The target was a phage protein from Enterobacterales, possibly a single domain of it. Its binding site was largely helical, with adjoining loops, and combined nonpolar and charged side chains. The binder was a 125-residue nanobody, numbered sequentially rather than by an antibody scheme. All structures and effects described here were predicted, and none was measured.

Target sequence: MTPIQFIEKNVISELVKQGFDNTVARISADRAVDHYRRSASASAKGKMFDDCLCIAKAWAKKYQKNKVLM

Starting nanobody: QVQLVESGGGSVQAGGSLRLSCAASGSTSSISLMGWFRQAPGKEREGVAALWTGSRFTYYANSVKGRFTVSLDNAKNTVYLQMNSLKPEDTALYYCAATENGGFGPLEVSEYDYWGQGTQVTVSA

Predicted structure:
């Protein structure tokens, strides 16, 4: 499983488990993948999944509250 | 450097429960991912459960989902594995592992830098 596939699968699943709509979870996971791509060469590998999940959750809260932003 | 010491192993009848502990000491502030692995006689070491220390996100092997729970007590630098509904197939030597460079293979042996000595779990029919 590639890093991007891992992020997508586990972030979507976790956000849906936390009560976000499936569509919200998917687009929020895209924001986490965007972060990964921007930072993939950075030396902070150990915290990358944590950061990605944190970023996705922040976007999911925004999208769930205001679906127009999607 | 990080040292890991497991405890809590033992013998139990099928359907029983055990809780394993893994105390971490040394330079633990850089640890990003901690995991539990097991090795049964004649088999390869396999990942069981893992936890990212920042988010507390947990990841499990399919064979243990719903039965095992990994958790972390940051104040004690101790990770736990609660094992419920134990089966004879869970009989193995259980290892705690940790890494400063947690990637996207939380159940992969090659992702982990530090290893404990193991604690035996035996589940009788």
């Amino acid at each position: 499983m590639t890093p991007i596939q891992f992020i997508e699968k586990n972030v979507i699943s976790e956000l849906v488990k936390q009560g976000f709509d499936n569509t919200v979870a998917r687009i929020s996971a895209d924001r986490a993948v965007d972060h990964y791509r921007r930072s993939a060469s950075a030396s902070a590998k150990g915290k990358m999944f944590d950061d990605c999940l944190c970023i996705a959750k922040a976007w999911a809260k925004k999208y769930q509250k205001n679906k127009v932003l999607m | 450097q990080v040292q890991l010491v497991e405890s809590g192993g033992g013998s139990v009848q099928a359907g029983g429960s055990l809780r394993l502990s893994c105390a971490a000491s040394g330079s633990t502030s850089s640890i990003s991912l901690m995991g539990w692995f097991r090795q049964a006689p004649g088999k390869e070491r396999e990942g069981v459960a893992a936890l990212w220390t920042g988010s507390r996100f947990t990841y499990y092997a399919n064979s243990v989902k719903g039965r095992f729970t990994v958790s972390l007590d940051n104040a004690k630098n101790t990770v736990y594995l609660q094992m419920n509904s134990l089966k004879p197939e869970d009989t193995a030597l259980y290892y705690c592992a940790a890494t400063e460079n947690g990637g996207f293979g939380p159940l992969e042996v090659s992702e982990y830098d530090y290893w404990g000595q193991g604690t035996q779990v035996t589940v009788s029919a």

Every edit was made in the nanobody. Each design was built from, and compared with, the best one so far (the parent).

## Design 1

As a result of Ser32Arg/Tyr59Pro/Glu100Ser, predicted affinity fell, and no reliable complex was obtained. Ser32 in CDR1 had hydrogen-bonded to the backbone of target Gly46, which Glu100 in CDR3 only grazed. Tyr59 in CDR2 had rested against target Phe6 and Asn10. Arginine may have been too bulky, and proline removed an aromatic contact while constraining the backbone.

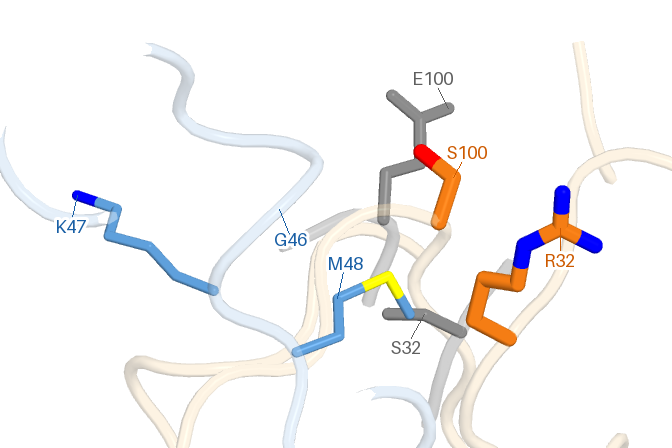
Ser32Arg and Glu100Ser near target Gly46, Lys47 and Met48, with old side chains in gray, new ones in orange and target residues in blue. In every panel, a dashed line is a polar contact in that particular model; the text goes by what most predictions agree on, which may be fewer bonds.

## Design 2

Ile31Glu/Ser55Leu/Tyr59Leu was predicted to be far worse, with no dependable binding mode. Ile31 had made no stable contact, but Ser55 in CDR2 had hydrogen-bonded to target Asp50 through both backbone and side chain. Leucine could not replace that hydroxyl, nor, presumably, the broad ring of Tyr59.

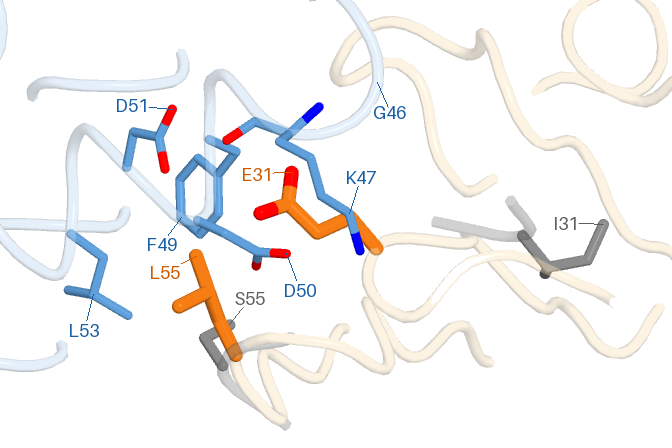
Ser55Leu and Ile31Glu, overlaid on the parent's pose, with target Gly46, Lys47, Phe49 and Asp50.

## Design 3

The Trp52Phe/Gly105Met variant was predicted to associate more readily and became the parent. In CDR2, Phe52 kept the tryptophan's contacts with target Phe6 and Phe49 but lost that with Asp50. The smaller ring may have suited this aromatic patch. Met105 in CDR3, like the glycine, made no stable contact, and the two contributions could not be separated.

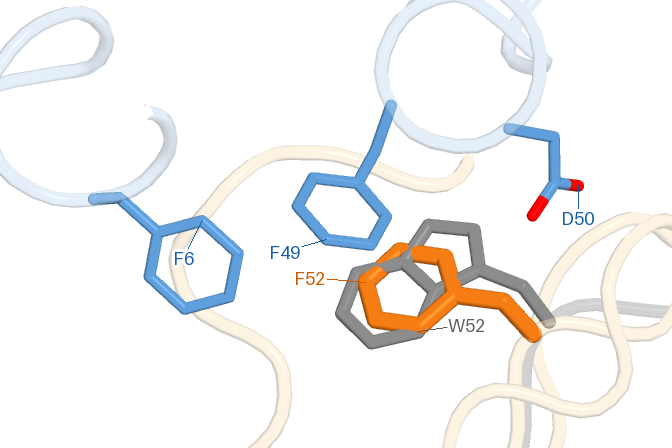
Trp52Phe beside target Phe6, Phe49 and Asp50.

## Design 4

With Ser32His/Phe57His/Phe104Trp, much predicted affinity was lost, and the binder could not be placed reliably. Phe104 in CDR3 had occupied a hydrophobic patch formed by target Pro3, Phe6, Ile7, Tyr36, Met48 and Phe49, where tryptophan may have fitted poorly. Phe57 in CDR2 had lain against target Asn10, Glu14, Phe49 and Leu53. Histidine made that position more polar and added bulk at position 32.

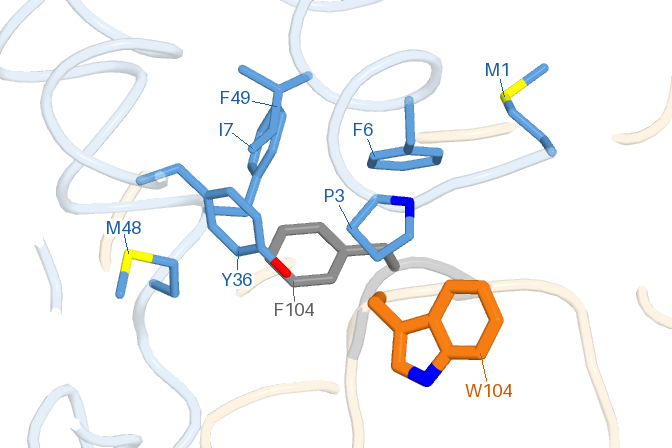
Phe104Trp, overlaid on the parent's pose, among target Pro3, Phe6, Ile7, Tyr36, Met48 and Phe49.

## Design 5

The prediction for Gly54Glu/Gly102Ile/Phe104Tyr was far worse, and its binding mode was uncertain. The backbone of Gly54 in CDR2 had hydrogen-bonded to target Asp50, which glutamate would be expected to repel. Isoleucine replaced a flexible CDR3 glycine that had skimmed target Gly46, and tyrosine brought a hydroxyl into the hydrophobic patch. Any of these could have been responsible.

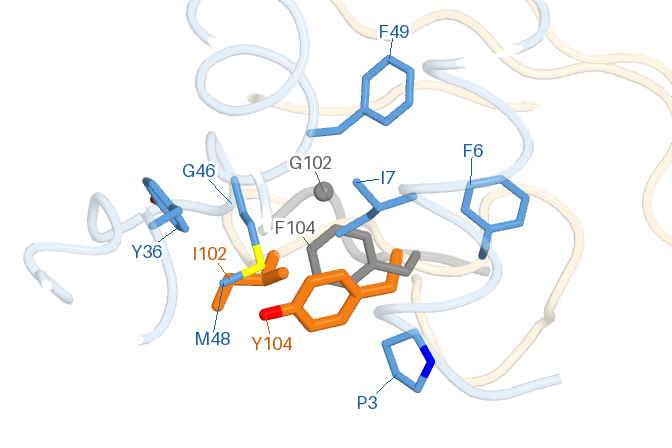
Phe104Tyr and Gly102Ile with target Phe6, Tyr36, Gly46, Met48 and Phe49.

## Design 6

The Phe52Ile/Phe57His/Tyr59Leu variant was expected to associate far less readily than the parent and yielded no trustworthy complex. The three original CDR2 rings had together covered target Phe6, Asn10, Glu14, Phe49 and Leu53. Two branched side chains and a polar ring probably could not reproduce that surface.

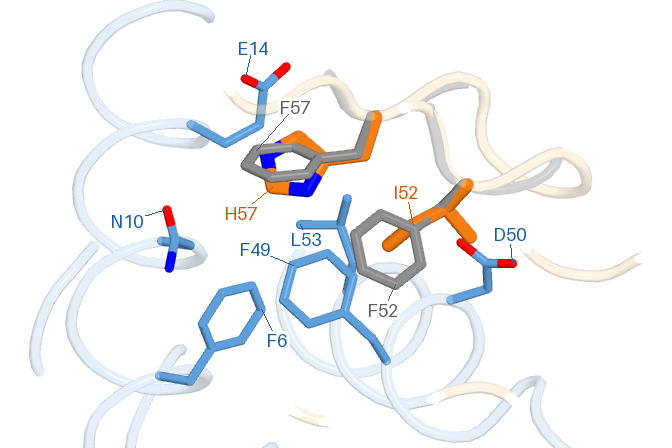
Phe57His and Phe52Ile, overlaid on the parent's pose, with target Phe6, Asn10, Glu14 and Phe49.

## Design 7

Ser55Asn/Phe57Tyr/Glu100Asp sharply reduced predicted affinity and left the complex unresolved. Although conservative, the edits could have disturbed the short hydrogen bonds from position 55 to target Asp50, or the seating of ring 57 near target Glu14 and Phe49. Glu100, here shortened, had been peripheral.

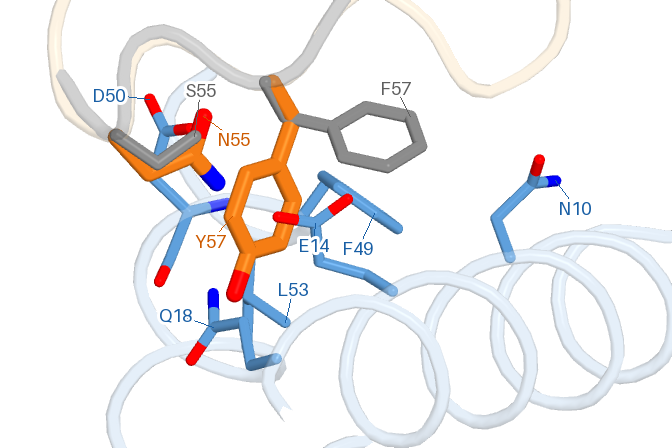
Phe57Tyr and Ser55Asn, overlaid on the parent's pose, with target Asn10, Glu14, Phe49 and Asp50.

## Design 8

Ser55Asn/Phe104Leu was computed to be far worse, again without a reliable pose. Leucine preserved hydrophobicity but may have underfilled the patch around target Phe6 and Phe49. Because Ser55Asn also altered a partner of target Asp50, the loss could not be assigned to leucine alone.

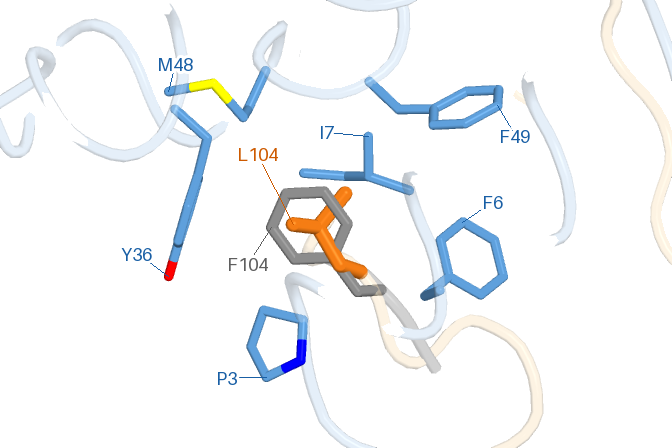
Phe104Leu among target Pro3, Phe6, Ile7, Tyr36, Met48 and Phe49.

## Design 9

The Phe52Met/Phe57Pro variant was predicted to bind far less readily, and its placement remained uncertain. Both rings had contacted target Phe49. Flexible methionine and short, backbone-constraining proline probably left that residue poorly covered.

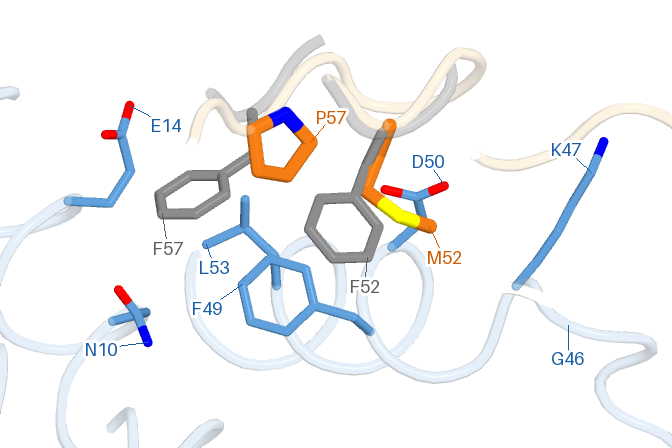
Phe57Pro and Phe52Met, overlaid on the parent's pose, with target Asn10, Glu14, Phe49 and Leu53.

## Design 10

As a result of Thr53Arg, predicted affinity rose, and the edit was carried forward. This CDR2 position only brushed target Asp50, before and after. Nearby, Phe52 exchanged its contact with target Phe6 for one with Asp50, while Ser55 lost its packing against Asp50. A positive charge near the aspartate may have helped, but no salt bridge appeared, and the contacts did not explain the gain.

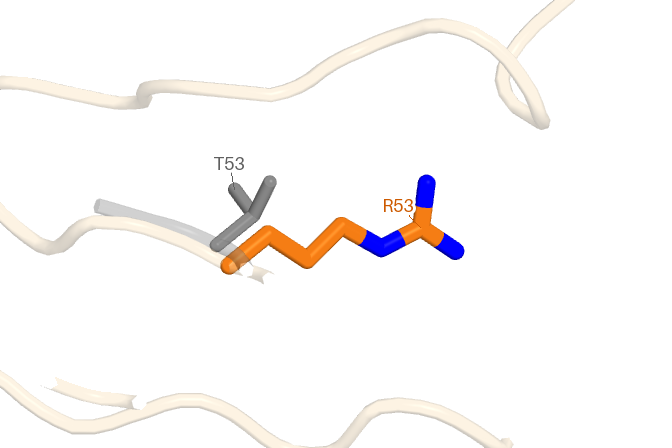
Thr53Arg, with no target residue near enough to be drawn.

## Design 11

Gly54Asp/Glu100Ser was predicted to be worse. Asp54 formed a salt bridge with target Lys47, but the glycine's backbone hydrogen bond to target Asp50 disappeared, and the two carboxylates lay close together. These costs probably outweighed the new ion pair. Ser100 only grazed target Gly46, and Phe52 and Ser55 reverted to their earlier packing.

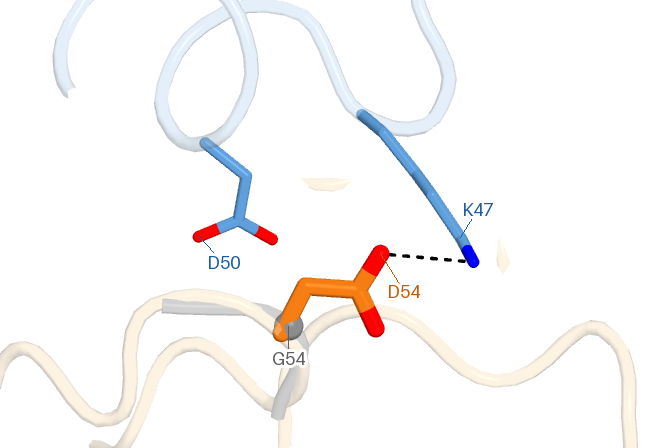
Gly54Asp beside target Lys47 and Asp50.

## Design 12

The Ser32Ala/Gly54Asp/Asn101Asp variant was expected to associate less readily than the parent. Ala32 rested against target Lys47, which the serine had by then only skimmed, and CDR3 position 101 stayed at the edge of the target loop around Gly46. Asp54 again traded the backbone hydrogen bond for a salt bridge and a like-charge encounter, making it the likeliest cause.

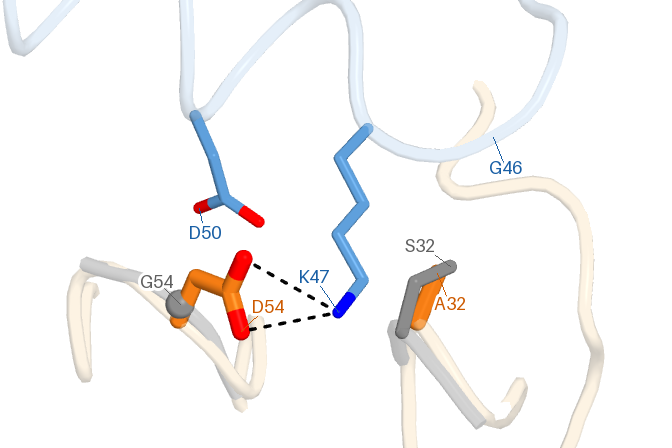
Gly54Asp and Ser32Ala with target Gly46, Lys47 and Asp50.

## Design 13

Gly54Glu/Phe57Tyr/Pro106Leu caused a large loss of predicted affinity, and no credible complex emerged. An acid again replaced the glycine bonded to target Asp50, and ring 57, beside target Glu14, gained a hydroxyl. Pro106 had contacted target Phe6 and may also have held CDR3 in shape.

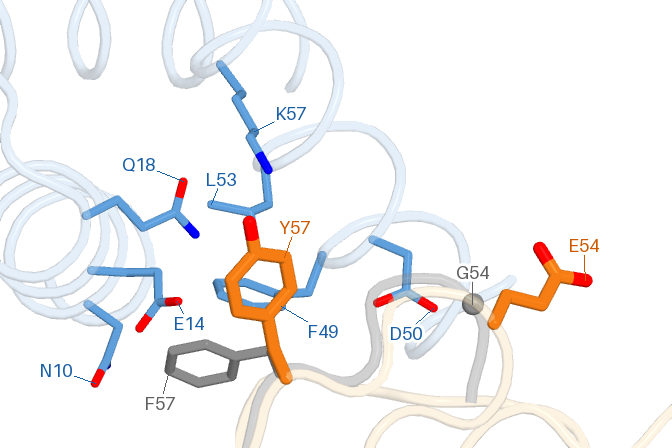
Phe57Tyr and Gly54Glu, overlaid on the parent's pose, with target Asn10, Glu14, Phe49 and Asp50.

## Design 14

Ser32Ala/Glu100Ser/Leu107Phe was computed to be better and became the parent. Ala32 settled against target Gly46, and Ser100 touched it lightly. Phe107, like the leucine, made no stable contact, but Met105 now reached target Phe6, suggesting an adjustment of CDR3. No single edit could be credited, although the result strengthened the case against Gly54Asp in designs 11 and 12.

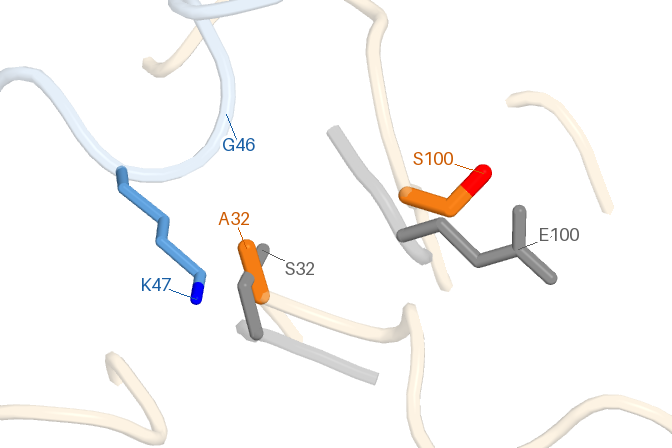
Ser32Ala and Glu100Ser near target Gly46 and Lys47.

## Design 15

The Leu33Thr/Gly54Asp variant was predicted to associate far less readily than the parent. Neither leucine nor threonine at CDR1 position 33 made a stable contact. Asp54 once more paired with target Lys47 while crowding Asp50 and forfeiting the backbone hydrogen bond, the more evident liability.

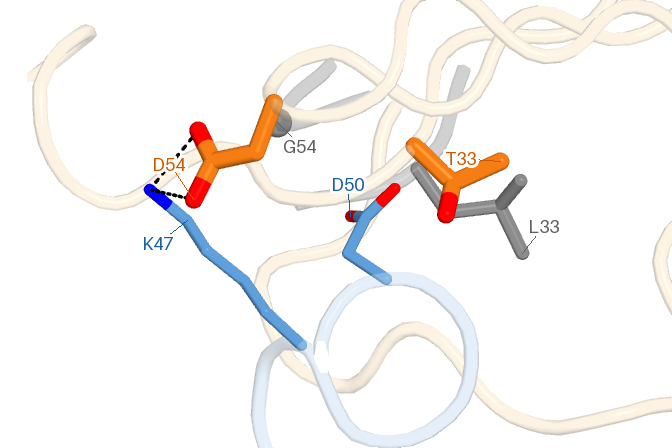
Gly54Asp and Leu33Thr with target Lys47 and Asp50.

## Design 16

As a result of Gly54Asp/Asn101Asp, predicted affinity fell steeply. Asp101 gained only glancing contact with target Lys45 and Gly46. Asp54 retained its salt bridge to target Lys47, but the accompanying repulsion from Asp50 and the missing hydrogen bond again offered a plausible explanation.

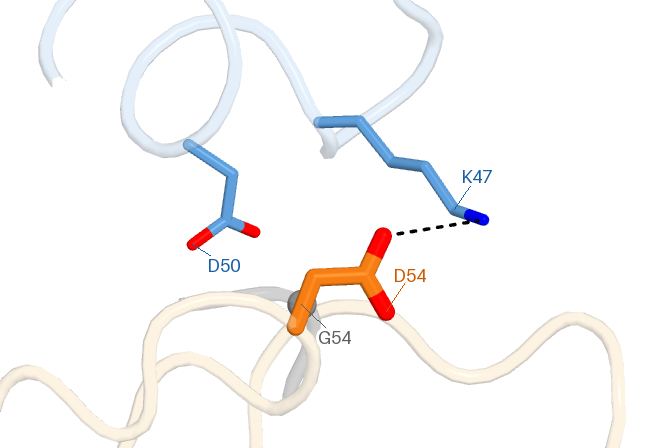
Gly54Asp next to target Lys47 and Asp50.

## Design 17

Leu33Thr/Met34Val/Glu111Gln was predicted to be better and was retained. Thr33 lightly touched target Gly46, while positions 34 in CDR1 and 111 in CDR3 remained without stable contacts, and Phe57 lost contact with target Leu53. These changes did not explain the gain, which may have reflected loop support or the removal of a negative charge. Leu33Thr was thus tolerated in this combination, pointing to Gly54Asp as the problem in design 15.

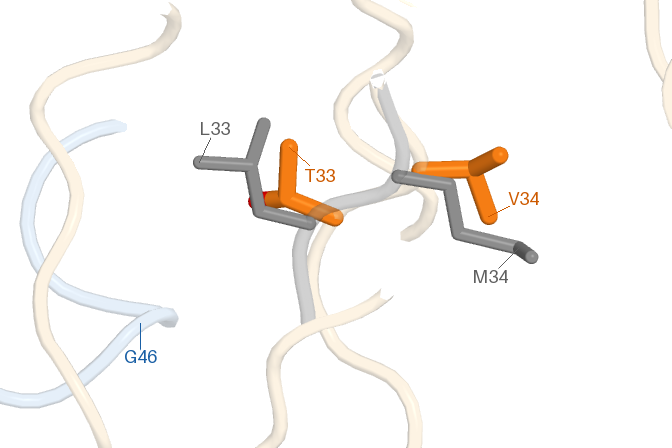
Leu33Thr and Met34Val with target Gly46.

## Final design and target preferences

Design 17 was the best overall, with a confidently modelled interface and a far better prediction than the start. It carried Ser32Ala/Leu33Thr/Met34Val/Trp52Phe/Thr53Arg/Glu100Ser/Gly105Met/Leu107Phe/Glu111Gln.

Final nanobody: QVQLVESGGGSVQAGGSLRLSCAASGSTSSIATVGWFRQAPGKEREGVAALFRGSRFTYYANSVKGRFTVSLDNAKNTVYLQMNSLKPEDTALYYCAATSNGGFMPFEVSQYDYWGQGTQVTVSA

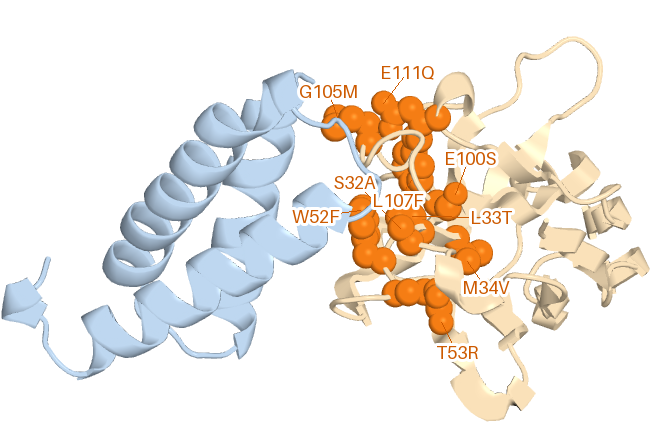
The final complex, with the target in pale blue, the binder in pale orange and side chains differing from the start as orange spheres.

The predictions favored a hydrophobic, largely aromatic face against target Phe6 and Phe49. Binder Phe104 made the broadest contact, flanked by Met105 on target Pro3 and Phe6 and by Pro106 on Phe6, while binder Gly103 formed a backbone hydrogen bond with target Ala44. Phe52, Phe57 and Tyr59 completed the face from CDR2. Every design that replaced Phe52, Phe57, Tyr59, Phe104 or Pro106 fared worse, although always alongside other edits.

Around target Asp50, the predictions favored small hydrogen-bonding partners, Gly54 and Ser55, with Arg53 nearby as the only gain isolated to one edit. Against target Gly46, they favored a small residue such as alanine at position 32. They disfavored designs with bulk at positions 32 or 55, altered rings in the aromatic face, or an acid at position 54, even when that acid formed a salt bridge with target Lys47.